A helical protein surface that mixes leucines and tyrosines with charged and polar side chains poses a chemical problem: a binder must cover the greasy patches without burying polar groups that have no partner. Here the surface belongs to a bacterial NusB/RsmB/TIM44 domain-containing protein, and the binder is an antibody Fv. All structures and binding changes described here are computed, not measured.

Target sequence: MLPIKKFKDALLEMYEAEARGEMKILMNSENELIKTFLENREKIDKLISETLGRKLDSIIPIEKCIIRISLSALILGEKLEDVIRSTKRLSQLYCSTNSHKFLIASILKIKEKIENP

Starting design: VH: EVQLQESGPSLVKPSQTLSLTCSVTGDSGNNAAWSWIRKFPGNKLEYMGYIYSPEDTEYHPSLKSRISITRDTSKNQHYLQLSSVTTEDTATYYCANHPLQYWGEGTLVTVSA VL: DIVLTQSPATLSVTPGDSVSLSCRASQSVSFLLHWYQQKSHESPRLLIKYVSTLESGIPSRFSGSGSGTDFTLSINSVETEDFGMYFCQQMRSEPFTFGGGTKLEIK

The two are predicted to dock like this:
């Protein structure tokens, strides 16, 4: 199970890159969640937009980054239960009170699509 | 809508433990992170620490040896304990959610002999 | 600890003036910077989150800008209800810290 610090660090790196419009700065990251995202960026972002039925840039940036990081953790082989727990923790630290409901539903919906194509 | 209210003593003697309660109403706020902040005379704000799920805490390093933040989710309350207080701990104490969207009304605690 | 330095310490203005309040960080806080207003005998109130995102219910005359180490809170056409203290706060690195505040007062 990846520690919450790994998730926090990845989120803050990705959010900064998103906010600056400079996703290339992530290429120097040593965080395995960031590396996994970059290796799977097109797949992850497509899954998000298709499953949620909305454009990627219509999603609140901090929430988008959390979904990306959580999906990257699933790709790394983390258990769904552990990813959901970490997603709740990130939401508690960085998001509005009810964001966790959206985030968890999104991750569950995307995982279901991967498993039942 | 979330509402927060601090309660506890307004006067504490040096060397004693300051204990405050934050009561949360207006929603199921159980999935929130809960913070304690204090405002010193002279308008200086200090972020004392926070607690989030399950019972993880992060404390200001200068307070780490004296502070405890805990919660009781069944009562929708969270608590601040600050031990070995001095007059320098005189401040208005606030509880808040994270990222400090909702704040309590604040309670002035005076530490005096 | 990341030190947030706010300037000016006091800003005296007439209602209708437009003003800018500065917050400078001792090291980069990325975009994890928030602004609060505190009026006399009230609790702090979140105005702007993530540098520039206006909190729900806050008038559009408030805006925020900046990145990294230099941030600005702007008030276009100050109203009498805007007088009070303004604080910036970073949540990039623990311990989370606040600026020393800017007092906005009537001239």
């Amino acid at each position: 199970m990846l520690p919450i610090k790994k998730f926090k660090d990845a989120l803050l790196e990705m959010y900064e890159a998103e906010a600056r419009g400079e996703m290339k700065i992530l290429m120097n990251s040593e965080n395995e969640l960031i590396k996994t995202f970059l290796e799977n960026r097109e797949k992850i972002d497509k899954l998000i937009s298709e499953t949620l039925g909305r454009k990627l840039d219509s999603i609140i940036p901090i929430e988008k980054c959390i979904i990306r990081i959580s999906l990257s953790a699933l790709i790394l082989g983390e258990k769904l239960e552990d990813v959901i727990r970490s997603t709740k923790r990130l939401s508690q630290l960085y998001c509005s009170t009810n964001s966790h409901k959206f985030l968890i539903a999104s991750i569950l919906k995307i995982k279901e699509k991967i498993e039942n194509p | 809508e979330v509402q927060l209210q601090e309660s506890g003593p307004s006067l504490v003697k040096p060397s004693q433990t300051l204990s405050l309660t934050c009561s949360v109403t207006g929603d199921s706020g159980n999935n929130a992170a809960w913070s304690w902040i204090r405002k010193f005379p002279g308008n200086k704000l200090e972020y004392m620490g926070y607690i989030y799920s399950p019972e993880d805490t992060e404390y200001h390093p200068s307070l780490k040896s004296r502070i405890s933040i805990t919660r009781d989710t069944s009562k929708n309350q969270h608590y601040l304990q600050l031990s070995s207080v001095t007059t320098e701990d005189t401040a208005t104490y606030y509880c808040a959610n994270h990222p400090l969207q909702y704040w309590g009304e604040g309670t002035l605690v005076t530490v005096s002999a | 600890d990341i030190v947030l330095t706010q300037s000016p310490a006091t800003l005296s203005v007439t209602p209708g003036d437009s003003v800018s309040l500065s917050c400078r960080a001792s090291q980069s806080v990325s975009f994890l910077l928030h602004w609060y207003q505190q009026k006399s005998h009230e609790s702090p109130r979140l105005l702007i989150k993530y540098v520039s995102t206006l909190e729900s219910g806050i008038p559009s005359r408030f805006s925020g800008s900046g990145s990294g180490t230099d941030f600005t809170l702007s008030i276009n056409s100050v109203e009498t209800e805007d007088f009070g203290m303004y604080f910036c706060q970073q949540m990039r690195s623990e311990p989370f810290t606040f600026g020393g505040g800017t007092k906005l007062e009537i001239k």

Numbering runs sequentially along each chain. Antibody residues are marked VH or VL, and unmarked residues belong to the target. Each mutant is made from and compared with the parent, the best design up to that point.

Q: Is binding to the target preserved in the VH N30D + VL F31P mutant?

A: Preserved and improved, by prediction. In CDR-H1, VH Asn30 has no lasting contact, whereas aspartate hydrogen-bonds to His100. In CDR-L1, VL Phe31 lies against Tyr15, Ala19 and Arg20; the compact proline keeps Tyr15 and Ala19 and trades Arg20 for Glu16. Either the new polar pairing or a closer fit to the helix could help. Both swaps are carried into the new parent.

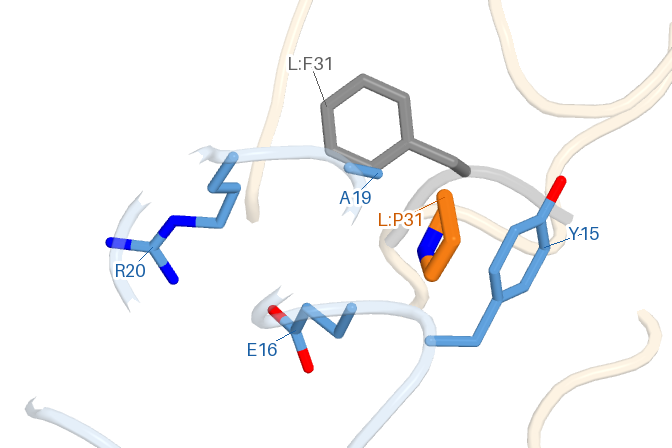
VL F31P beside Tyr15, Glu16, Ala19 and Arg20, with the old side chain gray, the new one orange and target residues blue. Only one of the repeated predictions is pictured each time, with dashes for its possible hydrogen bonds; the description keeps to bonds found in a majority of the models.

Q: Does VH N31F + VL P31I improve binding?

A: No, predicted binding is far worse, and the mutant cannot be placed reliably on the target. In the parent, VH Asn31 hydrogen-bonds to the Lys88 backbone and rests against Gln92 and His100. A phenylalanine side chain is bulkier and cannot make that bond, though the isoleucine replacing VL Pro31 may share the blame. Neither swap is kept.

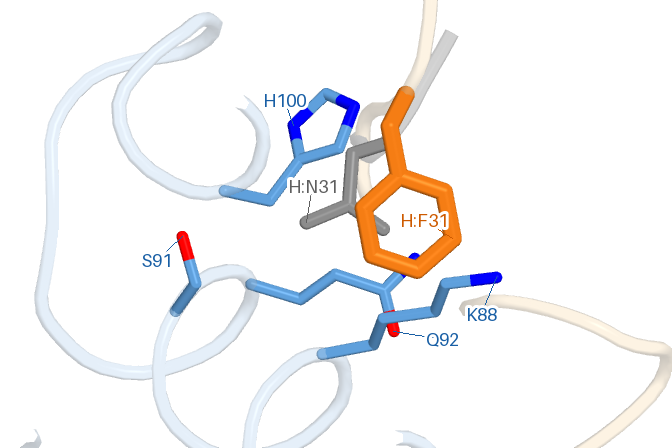
VH N31F with the target's Lys88, Ser91, Gln92 and His100.

Q: Is the VL R92W mutant a stronger binder than the parent?

A: No, it is predicted to be far weaker, with no trustworthy bound structure. VL Arg92, in CDR-L3, lies along Leu12 and forms a salt bridge with Glu16. Its flexible stem and charged tip plausibly suit a leucine next to an acid better than a broad, neutral ring does. Arginine stays.

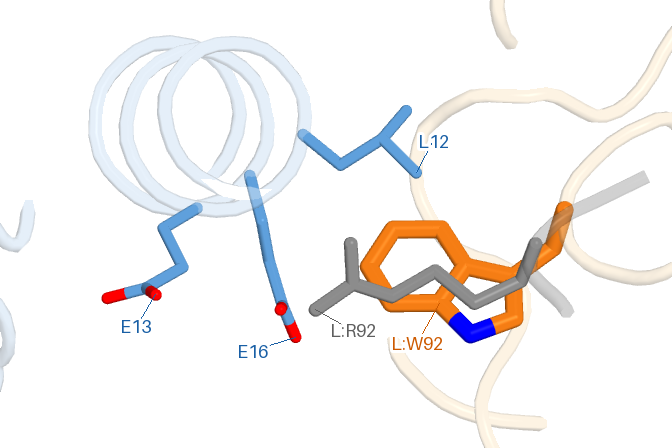
VL R92W with the target's Leu12, Glu13 and Glu16.

Q: How is binding affected by VH G29S?

A: Hardly at all in the prediction. The CDR-H1 glycine only grazes Thr97, and serine finds no regular partner. VH Ser53 gains a backbone hydrogen bond to Arg89, while VH Asp30 loses its bond to His100 and VL Leu32 loses touch with Tyr94. These shifts may cancel or simply matter little. The parent is unchanged.

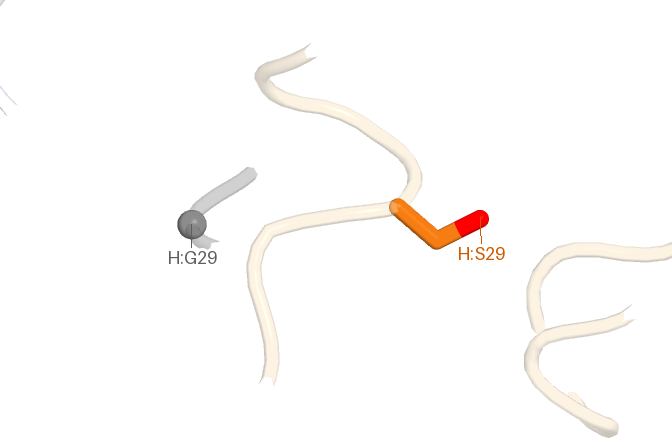
VH G29S, with the old binder laid onto the new pose and no target residue near enough to draw.

Q: Is binding preserved in the VH Q101E + VL F96W mutant?

A: Yes, and it is predicted to improve. Neither original residue holds a steady contact. VH Glu101, in CDR-H3, now just reaches Ser96 and Thr97, and VL Trp96, in CDR-L3, brushes Leu93 and Tyr94. VL Met91 also settles against Tyr94, and the VH Asn31 backbone bonds to Gln92. The acid suits a hydroxyl-rich loop and the larger ring may fill space, but their contributions cannot be separated. This mutant becomes the parent.

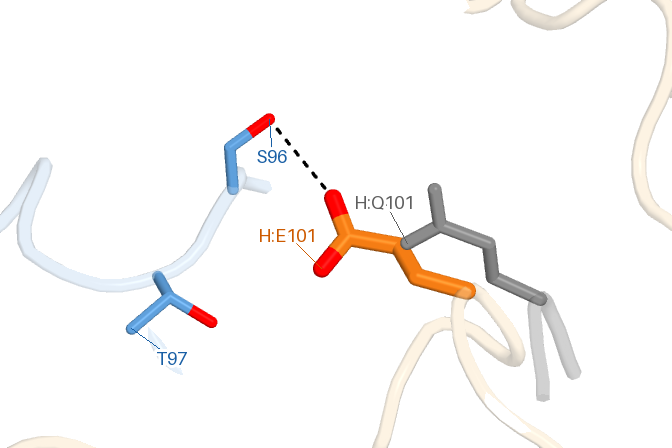
VH Q101E with the target's Ser96 and Thr97.

Q: Does VH G29D + VH P54I improve binding?

A: No, it makes predicted binding worse. Where glycine only skims the target, VH Asp29 presses against Thr97 and hydrogen-bonds to the Asn98 backbone. In CDR-H2, isoleucine loses the proline's faint contact with Arg89, and the backbone bond to Gln92 passes from VH Ser53 to VH Tyr52. The contacts do not clearly explain the decline, although replacing glycine or proline can alter a loop's preferred shape. Both swaps are dropped.

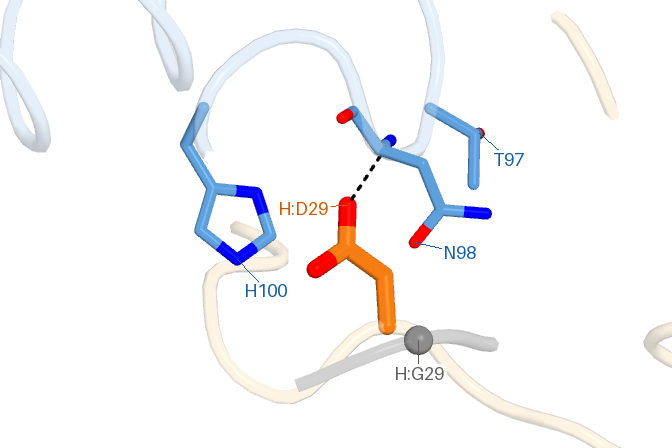
VH G29D with the target's Thr97, Asn98 and His100.

Q: Is the VH E55T + VL P31Y mutant a stronger binder than the parent?

A: No, it is predicted to be weaker. VH position 55, in CDR-H2, has no lasting contact with either residue. VL Tyr31 meets Ala19 and Arg20 but gives up the proline's contacts with Tyr15 and Glu16. Hydrogen bonds also shift, with gains at Lys88 and Thr97 and losses at Glu16, Gln92 and His100. A large ring may fit this helix less well than proline, though the VH swap cannot be ruled out. The parent stands.

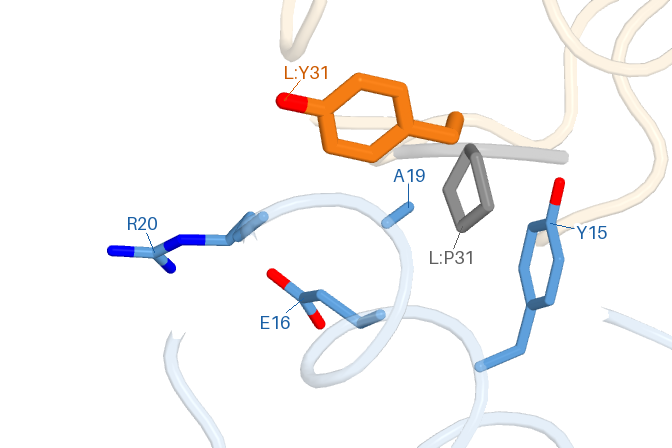
VL P31Y with the target's Tyr15, Glu16, Ala19 and Arg20.

Q: How is binding affected by VH P99R + VL R92K?

A: Very negatively in the prediction, which yields no dependable complex. VH Pro99, in CDR-H3, sits lightly against Leu93 and Cys95, a mostly nonpolar spot that may not accommodate a long cation. Lysine at VL 92 keeps the charge but may not reproduce arginine's fit with Leu12 and Glu16. Either could be responsible, and neither is kept.

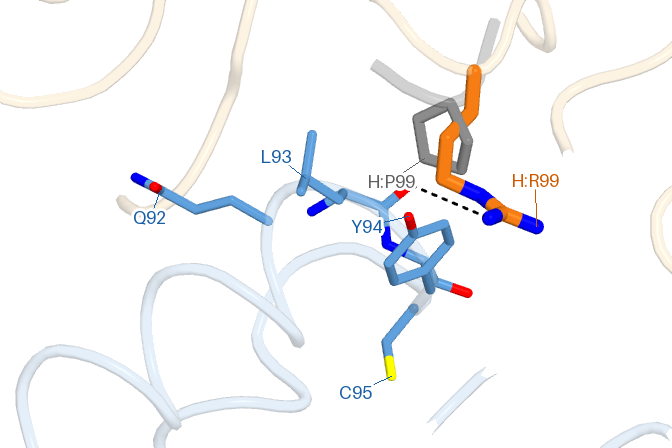
VH P99R with the target's Gln92, Leu93, Tyr94 and Cys95.

Q: Is binding preserved in the VH S28P mutant?

A: Yes, predicted binding is essentially preserved. Serine and proline both make only glancing contact with Thr97, so this edge of CDR-H1 seems to tolerate a stiffer backbone without benefiting from it. The parent keeps serine.

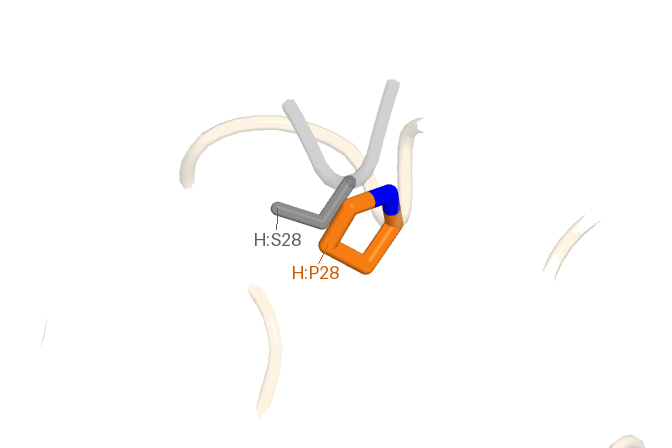
VH S28P, with no target residue close enough to be shown.

Q: Does VH H98Y improve binding?

A: No, it makes predicted binding much worse. Like the CDR-H3 histidine, tyrosine rests on Leu93 and hydrogen-bonds to its backbone. It even adds contact with Gln92, while VL Ser28 loses a bond to Glu16. These changes hardly account for so large a drop; perhaps the longer side chain strains the fit at the center of the interface. Histidine stays.

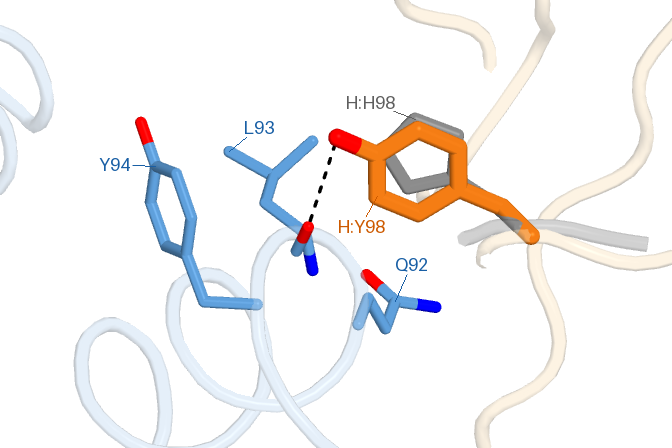
VH H98Y with the target's Gln92, Leu93 and Tyr94.

Q: Is the VL L32F mutant a stronger binder than the parent?

A: Yes, it is predicted to be far stronger. The CDR-L1 leucine touches Leu12 and Tyr15; phenylalanine keeps both and extends to Tyr94. Its ring probably fills this hydrophobic, aromatic patch more completely. Elsewhere, VH Glu101 closes in on Ser96 and bonds to the Thr97 backbone, and VH Asn31 leans on Lys88 while losing its backbone bond to Gln92. This single swap earns the credit and goes into the new parent.

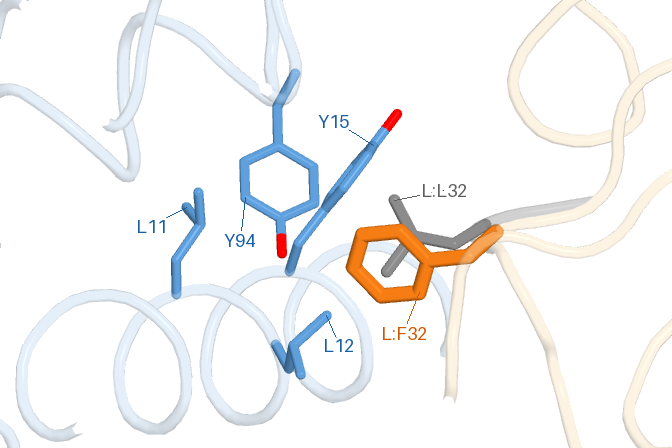
VL L32F with the target's Leu11, Leu12, Tyr15 and Tyr94.

Q: How is binding affected by VH S53P + VL Y50S?

A: Predicted binding falls sharply. VH Ser53 uses its backbone to hydrogen-bond with Arg89 and Gln92; proline, which has no backbone NH, merely grazes Arg89. VL Tyr50, in CDR-L2, lies against Tyr15 and bonds to the Tyr94 backbone, whereas the short serine scarcely reaches Tyr15. VH Tyr52 also leaves Leu93. Each swap removes contacts, so both may contribute, and both are discarded.

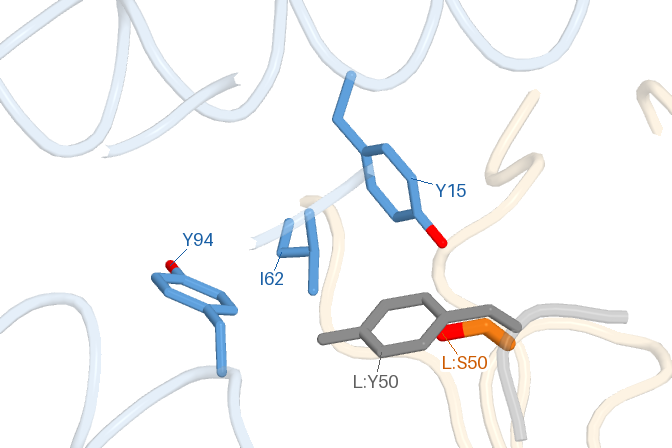
VL Y50S with the target's Tyr15, Ile62 and Tyr94.

Q: Is binding preserved in the VH Y102S mutant?

A: Yes, it is expected to stay about level. The tyrosine at the end of CDR-H3 only brushes Thr97, and serine makes no steady contact. Neighboring VH Glu101 loses its hydrogen bonds to Thr97, which suggests that they are dispensable. The parent is retained.

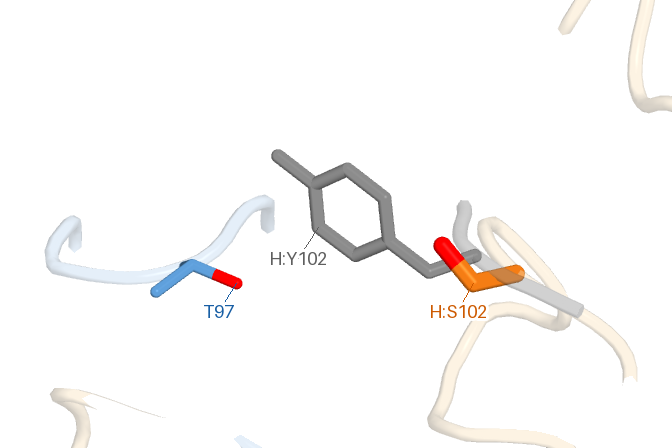
VH Y102S with the target's Thr97.

Q: Does VH A33P + VH Y50E improve binding?

A: No, predicted binding is far worse. Proline at VH 33, in CDR-H1, keeps alanine's contact with Gln92, but adjacent VH Asn31 loses its hydrogen bonds to Lys88 and Gln92. In CDR-H2, glutamate largely gives up VH Tyr50's cover of Leu93. A distorted loop and a charge beside a leucine are both plausible causes. Neither swap is kept.

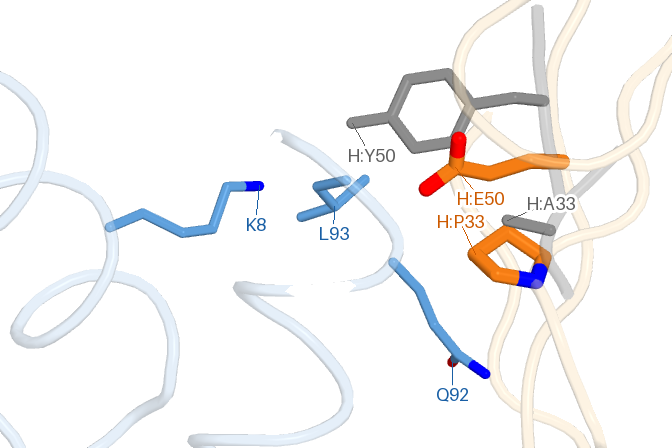
VH A33P + VH Y50E with the target's Lys8, Gln92 and Leu93.

Q: Is the VH E101F mutant a stronger binder than the parent?

A: No, it is predicted to be weaker. Glutamate hydrogen-bonds to Ser96 and Thr97, while phenylalanine only skims Cys95. Framework residue VL Lys49 also loses its bond to Ser96, and a new bond from VH Tyr50 to Lys8 does not compensate. This loop appears to prefer a polar partner, perhaps mainly at Ser96, since losing the Thr97 bonds was tolerated earlier. Glutamate stays.

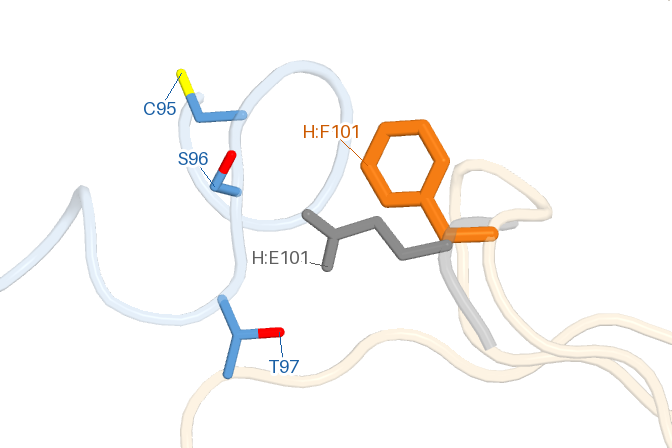
VH E101F with the target's Cys95, Ser96 and Thr97.

Q: How is binding affected by VH N31Q + VL Y50N?

A: Negatively, and by a wide predicted margin. The longer VH Gln31 still reaches Lys88, Gln92 and His100, but no longer bonds to the Lys88 backbone. VL Asn50 stays against Tyr15 yet loses the bond to the Tyr94 backbone. VH Asp30 and VH Glu101 shed hydrogen bonds too. Side-chain length may matter at either position, as both replacements remain polar. The parent is unchanged.

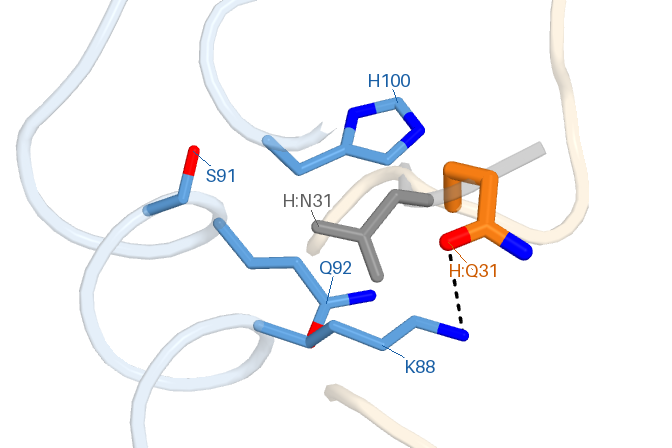
VH N31Q with the target's Lys88, Ser91, Gln92 and His100.

Q: Is binding preserved in the VL S30G mutant?

A: Yes, the prediction is about the same. Serine and glycine at this CDR-L1 position both touch Glu16 only faintly. VL Phe32 loses its contact with Tyr94, suggesting that this contact is not the whole reason for that ring's benefit. The swap is not carried forward.

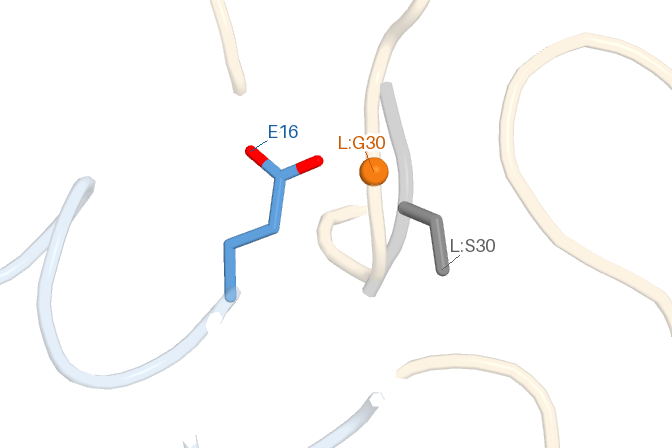
VL S30G with the target's Glu16.

The best design overall carries VH N30D + VH Q101E + VL F31P + VL L32F + VL F96W. It has a confidently modelled interface and is predicted to bind far better than the starting design.

Final design: VH: EVQLQESGPSLVKPSQTLSLTCSVTGDSGDNAAWSWIRKFPGNKLEYMGYIYSPEDTEYHPSLKSRISITRDTSKNQHYLQLSSVTTEDTATYYCANHPLEYWGEGTLVTVSA VL: DIVLTQSPATLSVTPGDSVSLSCRASQSVSPFLHWYQQKSHESPRLLIKYVSTLESGIPSRFSGSGSGTDFTLSINSVETEDFGMYFCQQMRSEPWTFGGGTKLEIK

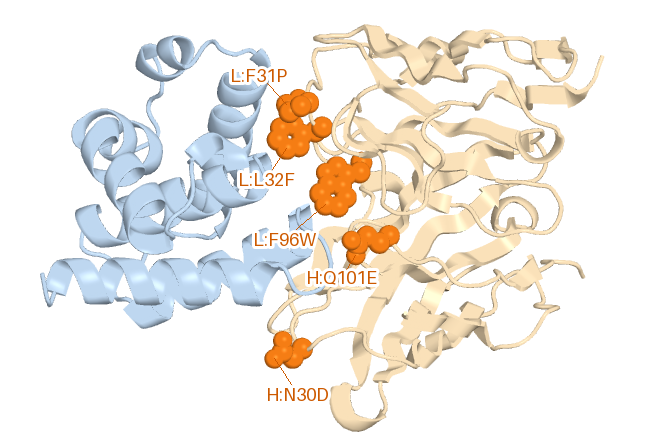
The whole final complex, with the target pale blue, the binder pale orange and side chains that differ from the start as orange spheres.

For this target, the predictions favor aromatic cover of the hydrophobic surface. VL Phe32, the clearest single gain, faces Leu12, Tyr15 and Tyr94. VL Tyr50 spans Tyr15 and the Tyr94 backbone, while VH Tyr50, Tyr52 and His98 surround Leu93. VL Pro31 and Trp96 belong to the favored design, though neither was tested alone.

Around that core, the predictions favor polar groups of suitable length: VH Asn31 and the VH Ser53 backbone along Lys88, Arg89 and Gln92, VH Asp30 near His100, and VH Glu101 at the Ser96 loop. VL Arg92 is favored beside Leu12, and salt bridges from VH Asp56 to Arg89 and VL Glu94 to Lys8 are present at both start and finish, though untested.

The predictions disfavor tryptophan at VL 92, tyrosine at VH 98 and phenylalanine at VH 101, so an added or larger ring suits only certain spots. Paired swaps also caution against replacing VH Asn31, VH Pro99 or either Tyr50, and against proline at VH 33 or 53. The swaps tried singly at the peripheral positions VH 28, 29 and 102 and VL 30 make little predicted difference.